The target was an antitoxin VbhA domain-containing protein from Actinomycetes: MAETLDLDKRWPELFAQLDQAQHRAVMQALAASWHEGVQHTREDVENLTDYVRGAIDKDEYRRRAHAAARRGTA

The starting antibody Fv, with each chain numbered sequentially: VH: EVQLVQSGAEVKKPGESLKISCKGSGYTFTLYKIGWVRQMPGKGLEWMGYINPGNSDTRYSEKFKVQVTISADKSISTAYLQWSSLKASDTAMYYCARTATYNGFPSGYDVWGQGTLVTVSS VL: DIVMTQTPLSLSVTPGQPASISCRSSQSVKFQFLPESLHWYLQKPGQSPQLLIYEASKRFSGVPDRFSGSGSGTDFTLKISRVEAEDVGVYYCMQDLQTPYTFGQGTKVEIK

In silico complex, binder last:
């Protein structure tokens, strides 16, 4: 319940470079995945915040997400 | 006004080198990837590759990977497509187009250059 | 590579009548929270392509509201509610979910 609402408290450094609208967009995306039963790692949140703040583009976000999924199956 | 302006038409012979340009204006050049699209006479659109001028990330369609080089000079807001040795089969219209790297902007190729016609014949 | 297949490849339309163009992708162009990575372009005779619809259903700035896009995953449709003379040209769908980006074959729309 409170878990998805506190990811920005759990890893505040990942949200530090986001403006208010970006912060809200990330939390909304995380909440949507949470409704589907997804538990987010720090790496998942870092990839998403990096994409939203423009540090990586869509193609790099997708590549990193696939790499993370492969490691999680090990 | 956002514009991509391409260099003019070229008439070349097989074996010659060529570098065509695409200059962006009216926007922050490093916030957009520049893609290159080929259209052979009477044919559809073929994606060749892109460059992200902000970080120099460059990706190619495998079909074009060894045939062309994509580059950019962000200090003059210009992307390039170049051949070291043209073939007659390179005869085509070449378009550049931009797409945003950041979330929150329309995706897809939202602005296109006017095209550069390259004719390669003996 | 994601293959984009358009149908029909050619369409002849009476002015004022609707038109519908289909685009199917060989695999999904939806990834996680990213919007559908499917876009529609029109290339009028003698001109550069222009963006009409981005992210499957969003109308680009300046595009008349007679153009609409729909679909999800692998199956997409562009509709023109009332075709006008200025709508003639070749329509392309494109995916940019993953490199290489790929276009459909194009659908030529003519007025009869």
């Amino acid at each position: 319940m409170a878990e998805t609402l506190d990811l920005d408290k759990r890893w505040p450094e990942l949200f530090a470079q986001l403006d208010q609208a970006q912060h809200r967009a990330v939390m909304q995306a995380l909440a949507a995945s949470w409704h589907e039963g997804v538990q987010h790692t720090r790496e998942d949140v870092e990839n998403l915040t990096d994409y939203v703040r423009g540090a990586i583009d869509k193609d790099e976000y997708r590549r990193r997400a696939h790499a993370a999924a492969r490691r999680g199956t090990a | 006004e956002v514009q991509l302006v391409q260099s003019g038409a070229e008439v070349k012979k097989p074996g010659e080198s060529l570098k065509i340009s695409c200059k962006g204006s009216g926007y922050t050049f490093t916030l957009y990837k520049i893609g290159w699209v080929r259209q052979m006479p009477g044919k559809g659109l073929e994606w060749m590759g892109y460059i992200n001028p902000g970080n120099s990330d460059t990706r190619y369609s495998e079909k074009f990977k060894v045939q062309v080089t994509i580059s950019a000079d962000k200090s003059i807001s210009t992307a390039y497509l170049q051949w070291s040795s043209l073939k007659a089969s390179d005869t085509a219209m070449y378009y550049c187009a931009r797409t945003a790297t950041y979330n929150g902007f329309p995706s897809g190729y939202d602005v296109w250059g006017q095209g550069t016609l390259v004719t390669v014949s003996s | 590579d994601i293959v984009m297949t358009q149908t029909p490849l050619s369409l002849s339309v009476t002015p004022g009548q609707p038109a519908s163009i289909s685009c199917r992708s060989s695999q999904s162009v939806k990834f996680q929270f990213l919007p559908e990575s499917l876009h529609w372009y029109l290339q009028k005779p003698g001109q550069s392509p222009q963006l009409l619809i981005y992210e499957a259903s969003k109308r680009f700035s300046g595009v008349p509201d007679r153009f609409s896009g729909s679909g999800s995953g692998t199956d997409f449709t562009l509709k023109i509610s009332r075709v006008e003379a200025e709508d003639v040209g070749v329509y392309y769908c494109m995916q940019d979910l993953q490199t290489p980006y790929t276009f459909g074959q194009g659908t030529k729309v003519e007025i009869k």

All structures and effects on binding were computed by a model, not measured.

## Design 1: VH 33, 101 and 103

VH K33→R, T101→I and N103→S made the antibody less likely to bind, by the model. K33 had formed salt bridges with target D57 and D59, N103 had rested against target Y51 and V52, and T101 had only grazed the surface. Arginine kept the charge, but without a reliable pose the cause stayed unclear. The starting antibody remained the baseline.

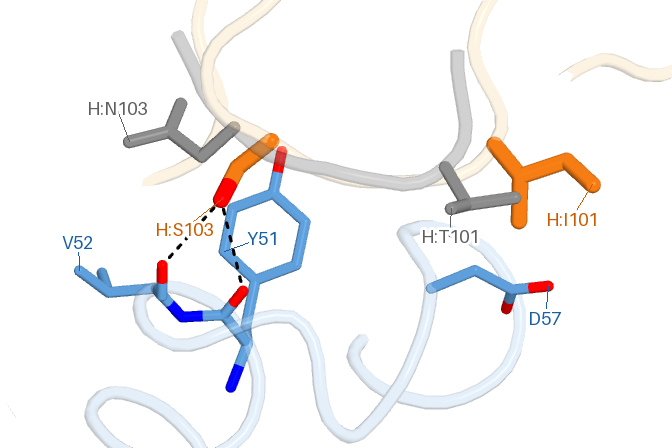
VH N103→S and T101→I by target Y51, V52 and D57, with old side chains gray, new ones orange and target residues blue. Each close-up shows one of several predicted models, with close polar atoms joined by dashes; some don't hold up in repeat predictions, and the text doesn't count them.

## Design 2: VH 103 and VL 31

With VH N103→F and VL F31→Q, predicted binding became far less likely. F31 had lain against target Y61, R62, A65 and H66, a helical patch that glutamine may cover poorly. The new VH ring could also have crowded target Y51 and V52.

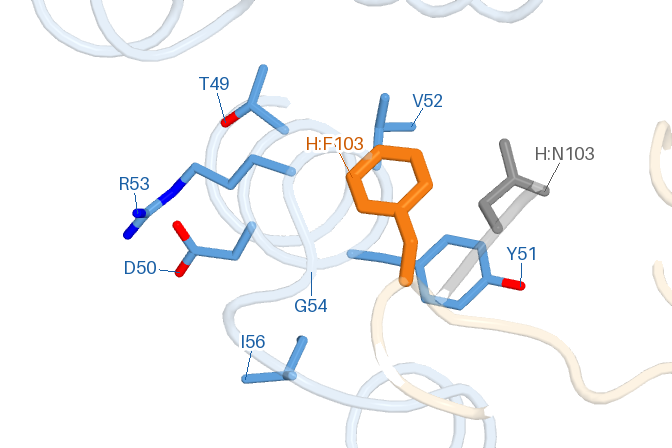
VH N103→F overlaid on the baseline pose, near target Y51 and V52.

## Design 3: VH 102 and VL 31

The model judged VH Y102→F with VL F31→D less likely to bind. The first removed only a hydroxyl from a ring touching target G54. The second traded a broad nonpolar face for a small charged group, plausibly the costlier change.

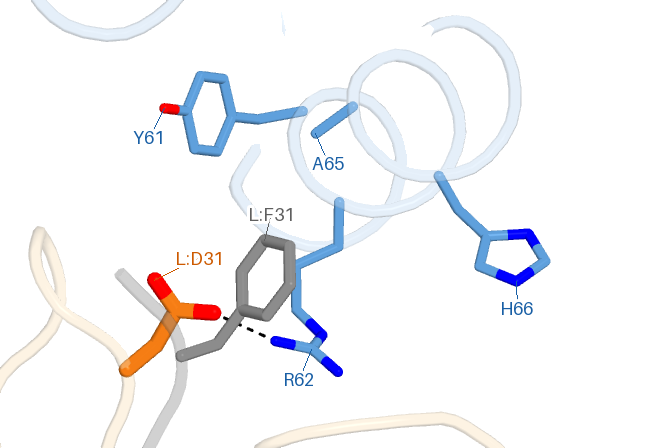
VL F31→D beside target Y61, R62, A65 and H66.

## Design 4: VH 33 and VL 96

VH K33→E and VL D96→Y made binding far less likely in the model. Both removed salt bridges: glutamate would face the like charges of target D57 and D59, and tyrosine could not replace D96's charge pairing with target K58.

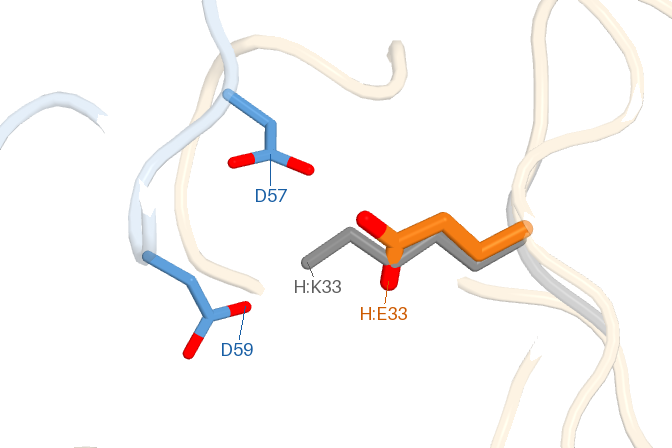
VH K33→E overlaid on the baseline pose, near target D57 and D59.

## Design 5: VH 50, VL 31 and 37

Combining VH Y50→F with VL F31→Y and S37→F sharply lowered the predicted likelihood of binding. Y50 had hydrogen-bonded to target D59, and S37 to target K58. Phenylalanine could make neither bond, so the hydroxyl added at VL 31 could not be blamed alone.

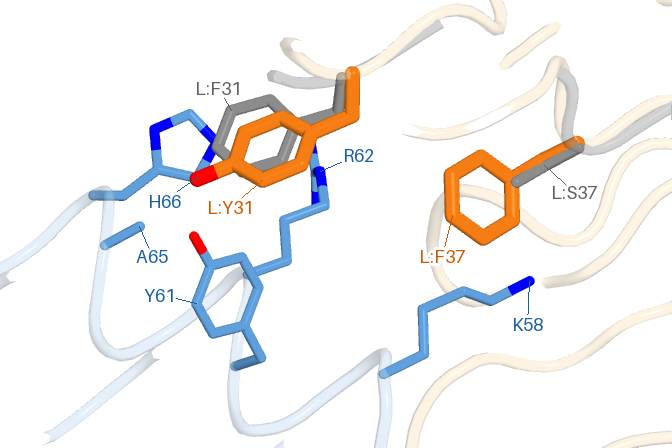
VL F31→Y and S37→F overlaid on the baseline pose, near target K58, Y61 and R62.

## Design 6: VH 52 and VL 33

VH N52→Q plus VL F33→E was less likely to bind, by the model. N52 had only brushed target D57, whereas F33 had nestled among target A29, L48, Y51 and Y61. That largely hydrophobic patch probably disfavored a charge.

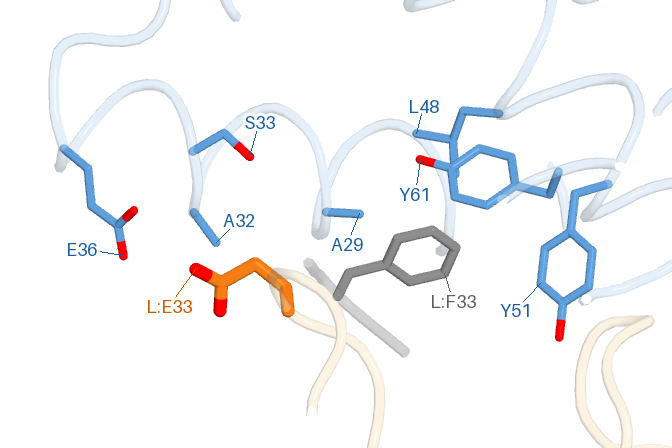
VL F33→E overlaid on the baseline pose, among target A29, L48, Y51 and Y61.

## Design 7: VH 33 and VL 31

Pairing VH K33→R with VL F31→H left predicted binding far less likely. Arginine may have fitted the target aspartates differently from lysine, and histidine offered the helix around target Y61 a smaller, more polar ring. No dependable pose emerged to distinguish these explanations.

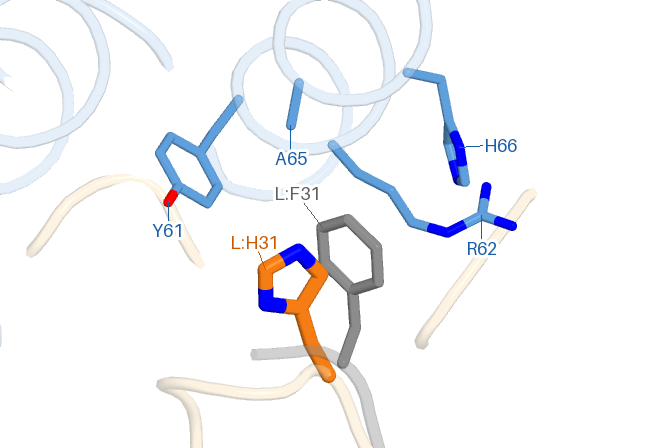
VL F31→H overlaid on the baseline pose, beside target Y61, R62, A65 and H66.

## Design 8: VH 102 and VL 101

After VH Y102→W and VL Y101→L, the model found binding about as likely as before. The tyrosines had contacted target G54 and D59 respectively, the latter with a hydrogen bond. Neither replacement held a consistent contact, suggesting those interactions were dispensable. The baseline stayed unchanged.

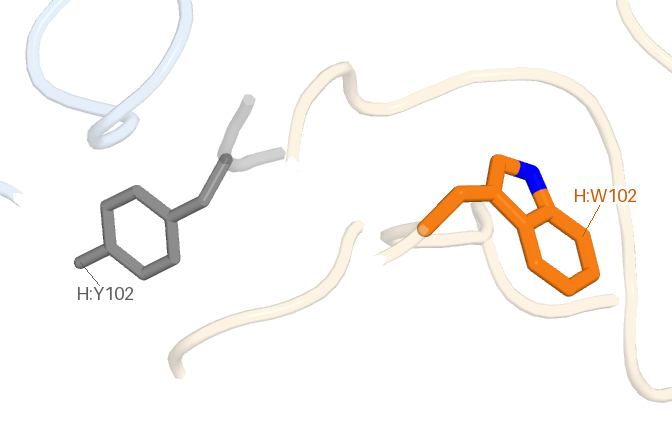
VH Y102→W, with the old binder overlaid on the new pose and no target residue close enough to draw.

## Design 9: VL 31, 32 and 98

VL F31→Q, Q32→V and Q98→K gave a design predicted to be far less likely to bind. Besides the F31 ring, it gave up Q32's hydrogen bond to target Y61. Q98 had hydrogen-bonded to target R62, which might repel a lysine.

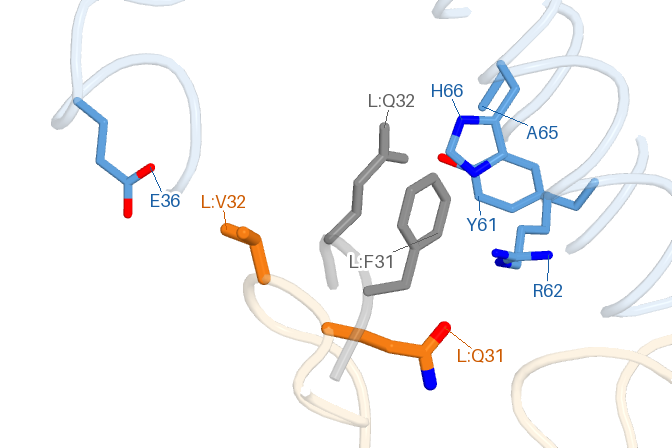
VL F31→Q and Q32→V overlaid on the baseline pose, near target E36, Y61 and R62.

## Design 10: VL 33, 37 and 97

VL F33→L, S37→T and L97→I left the modelled likelihood of binding about level and were not kept. L33 still reached target A29 and L48 but lost Y51 and Y61. T37 leaned on target K58 without serine's hydrogen bond, and I97 only skimmed target R62. Elsewhere, VH R59 gained a salt bridge to target E60 while VH D57 lost one to target R63, so gains may have offset losses.

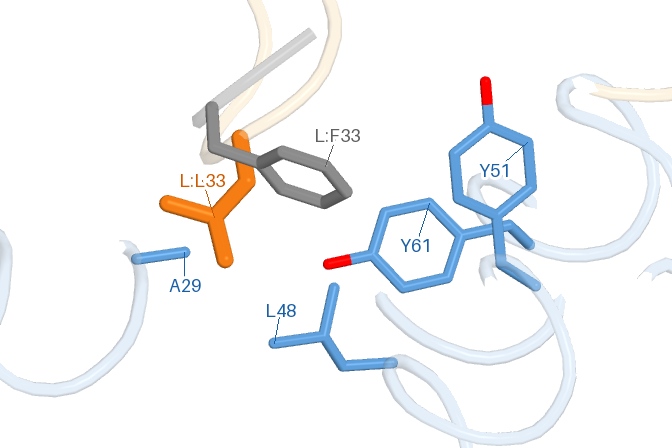
VL F33→L among target A29, L48, Y51 and Y61.

## Design 11: VH 50 and VL 33

By the model, VH Y50→S and VL F33→V made binding less likely. Serine was probably too short to reach target D59 as tyrosine had, and valine may have underfilled the patch at target A29 and L48.

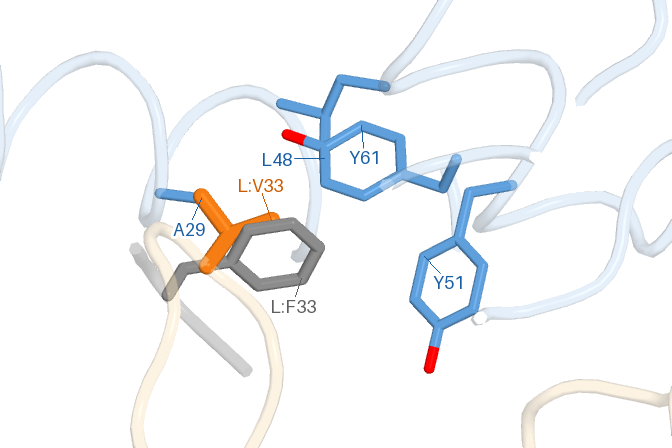
VL F33→V near target A29, L48, Y51 and Y61.

## Design 12: VH 33 and 57

VH K33→Y and D57→L made the antibody more likely to bind, by the model, and became the baseline. Both old residues had made salt bridges, but VH D57 had also sat near the like charge of target D57.

In a shifted pose, both new side chains pressed against target D57. VH R59 formed a salt bridge to it, and VH Y50 moved its hydrogen bond there from target D59. Relieving repulsion and enclosing this aspartate may have outweighed the lost bridges, though neither mutation was tested alone.

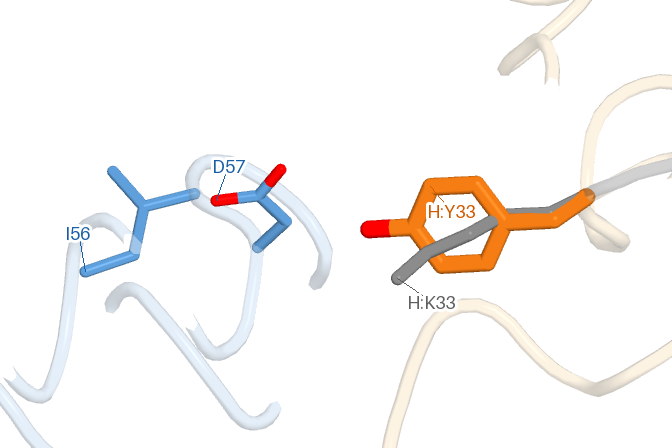
VH K33→Y by target I56 and D57, with the old binder overlaid on the new pose.

## Design 13: VH 102, VL 31 and 98

Against the new baseline, VH Y102→I with VL F31→W and Q98→W was far less likely to bind in the model. Y102 had by then settled against target Q22, V52 and R53. Isoleucine shortened that reach, while the tryptophans may have been too bulky around target R62.

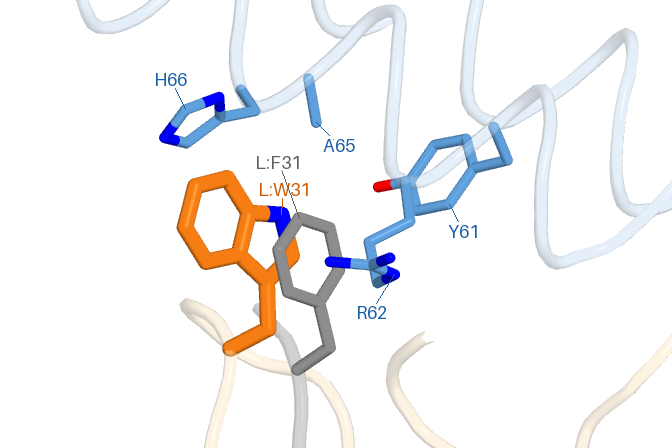
VL F31→W beside target Y61, R62, A65 and H66.

## Design 14: VH 31 and 52, VL 33

VH L31→S and N52→Y with VL F33→L raised the predicted likelihood of binding, and all were carried forward. Where N52 had grazed target G54, tyrosine lay against it and hydrogen-bonded to the backbone of target R53. VH 31 made no lasting contact either way.

VL F33 had sat against target S33, H40 and L48, which leucine touched only lightly. Meanwhile VH F105 gained contact with target L48 and V52, and VH P106 with target Y51. The benefit plausibly came from these added VH contacts.

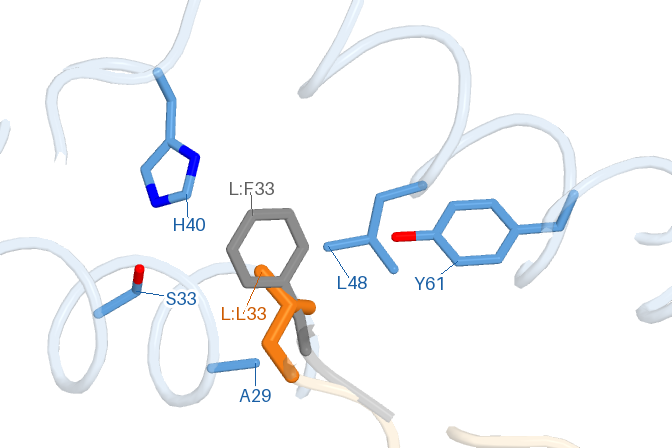
VL F33→L near target A29, S33, H40, L48 and Y61.

## Design 15: VH 33 and VL 31

With VH Y33→F and VL F31→N, the model rated binding far less likely. The pose shifted, and VH F33 stayed against target D57 but lacked tyrosine's hydrogen bond to the backbone of target I56. Of VL F31's broad contact, asparagine kept only a glancing touch on target R62.

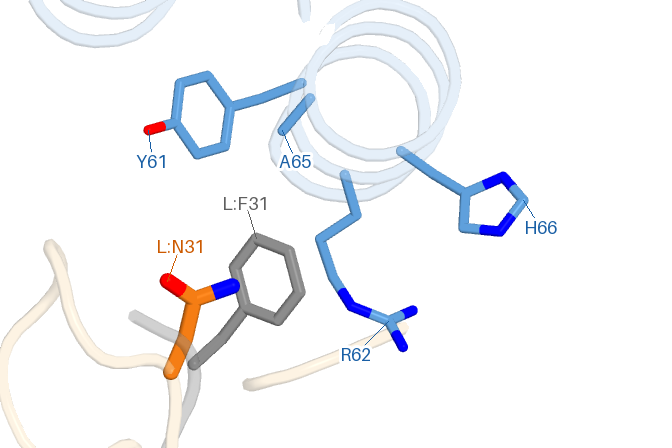
VL F31→N beside target Y61, R62, A65 and H66.

## Design 16: VH 32 and 102

VH Y32→H and Y102→F made predicted binding more likely and were kept. Neither position held a consistent target contact before or after, so direct contacts did not explain the result. The effect may have been indirect: VH N55 gained a hydrogen bond to the backbone of target G54, and VL L33 settled against target A29.

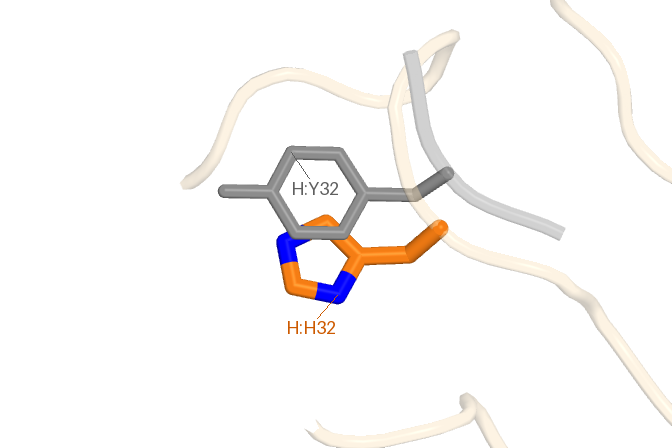
VH Y32→H, with no target residue close enough to draw.

## What this target wants

Design 16 was the best overall, and far more likely to bind than the start, by the model. It carried VH L31→S, Y32→H, K33→Y, N52→Y, D57→L and Y102→F, plus VL F33→L.

Its sequence: VH: EVQLVQSGAEVKKPGESLKISCKGSGYTFTSHYIGWVRQMPGKGLEWMGYIYPGNSLTRYSEKFKVQVTISADKSISTAYLQWSSLKASDTAMYYCARTATFNGFPSGYDVWGQGTLVTVSS VL: DIVMTQTPLSLSVTPGQPASISCRSSQSVKFQLLPESLHWYLQKPGQSPQLLIYEASKRFSGVPDRFSGSGSGTDFTLKISRVEAEDVGVYYCMQDLQTPYTFGQGTKVEIK

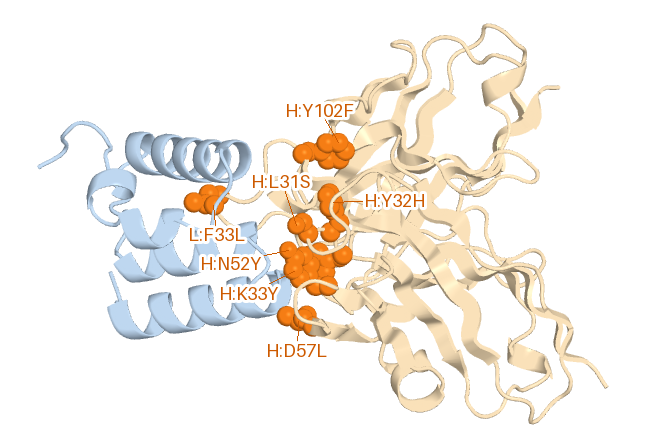
The final complex, with the target pale blue, the binder pale orange and side chains that differ from the start as orange spheres.

The predictions favored surrounding target D57 with packing from VH Y33 and L57, a hydrogen bond from VH Y50 and a positive charge from VH R59. Nearby, VH Y52 and N55 supplied hydrogen bonds to the target backbone at R53 and G54.

On the helices, they favored hydrophobic side chains: VH F105 and VL L33 at target A29 and L48, VH P106 and VL L34 at target Y51, and VL F31 across target Y61, R62, A65 and H66. Every design replacing VL F31 fared worse, although each also carried other mutations. Polar partners completed the site, with VL D96 and S37 at target K58, VL T99 at target D59 and VL Q98 at target R62.

Since mutations always came in groups, the cautions are inferences. The predictions argued against replacing VL F31, placing acids near target D57, putting a charged or very small residue at VL 33, and swapping the polar partners of target K58 and R62 for bulky rings.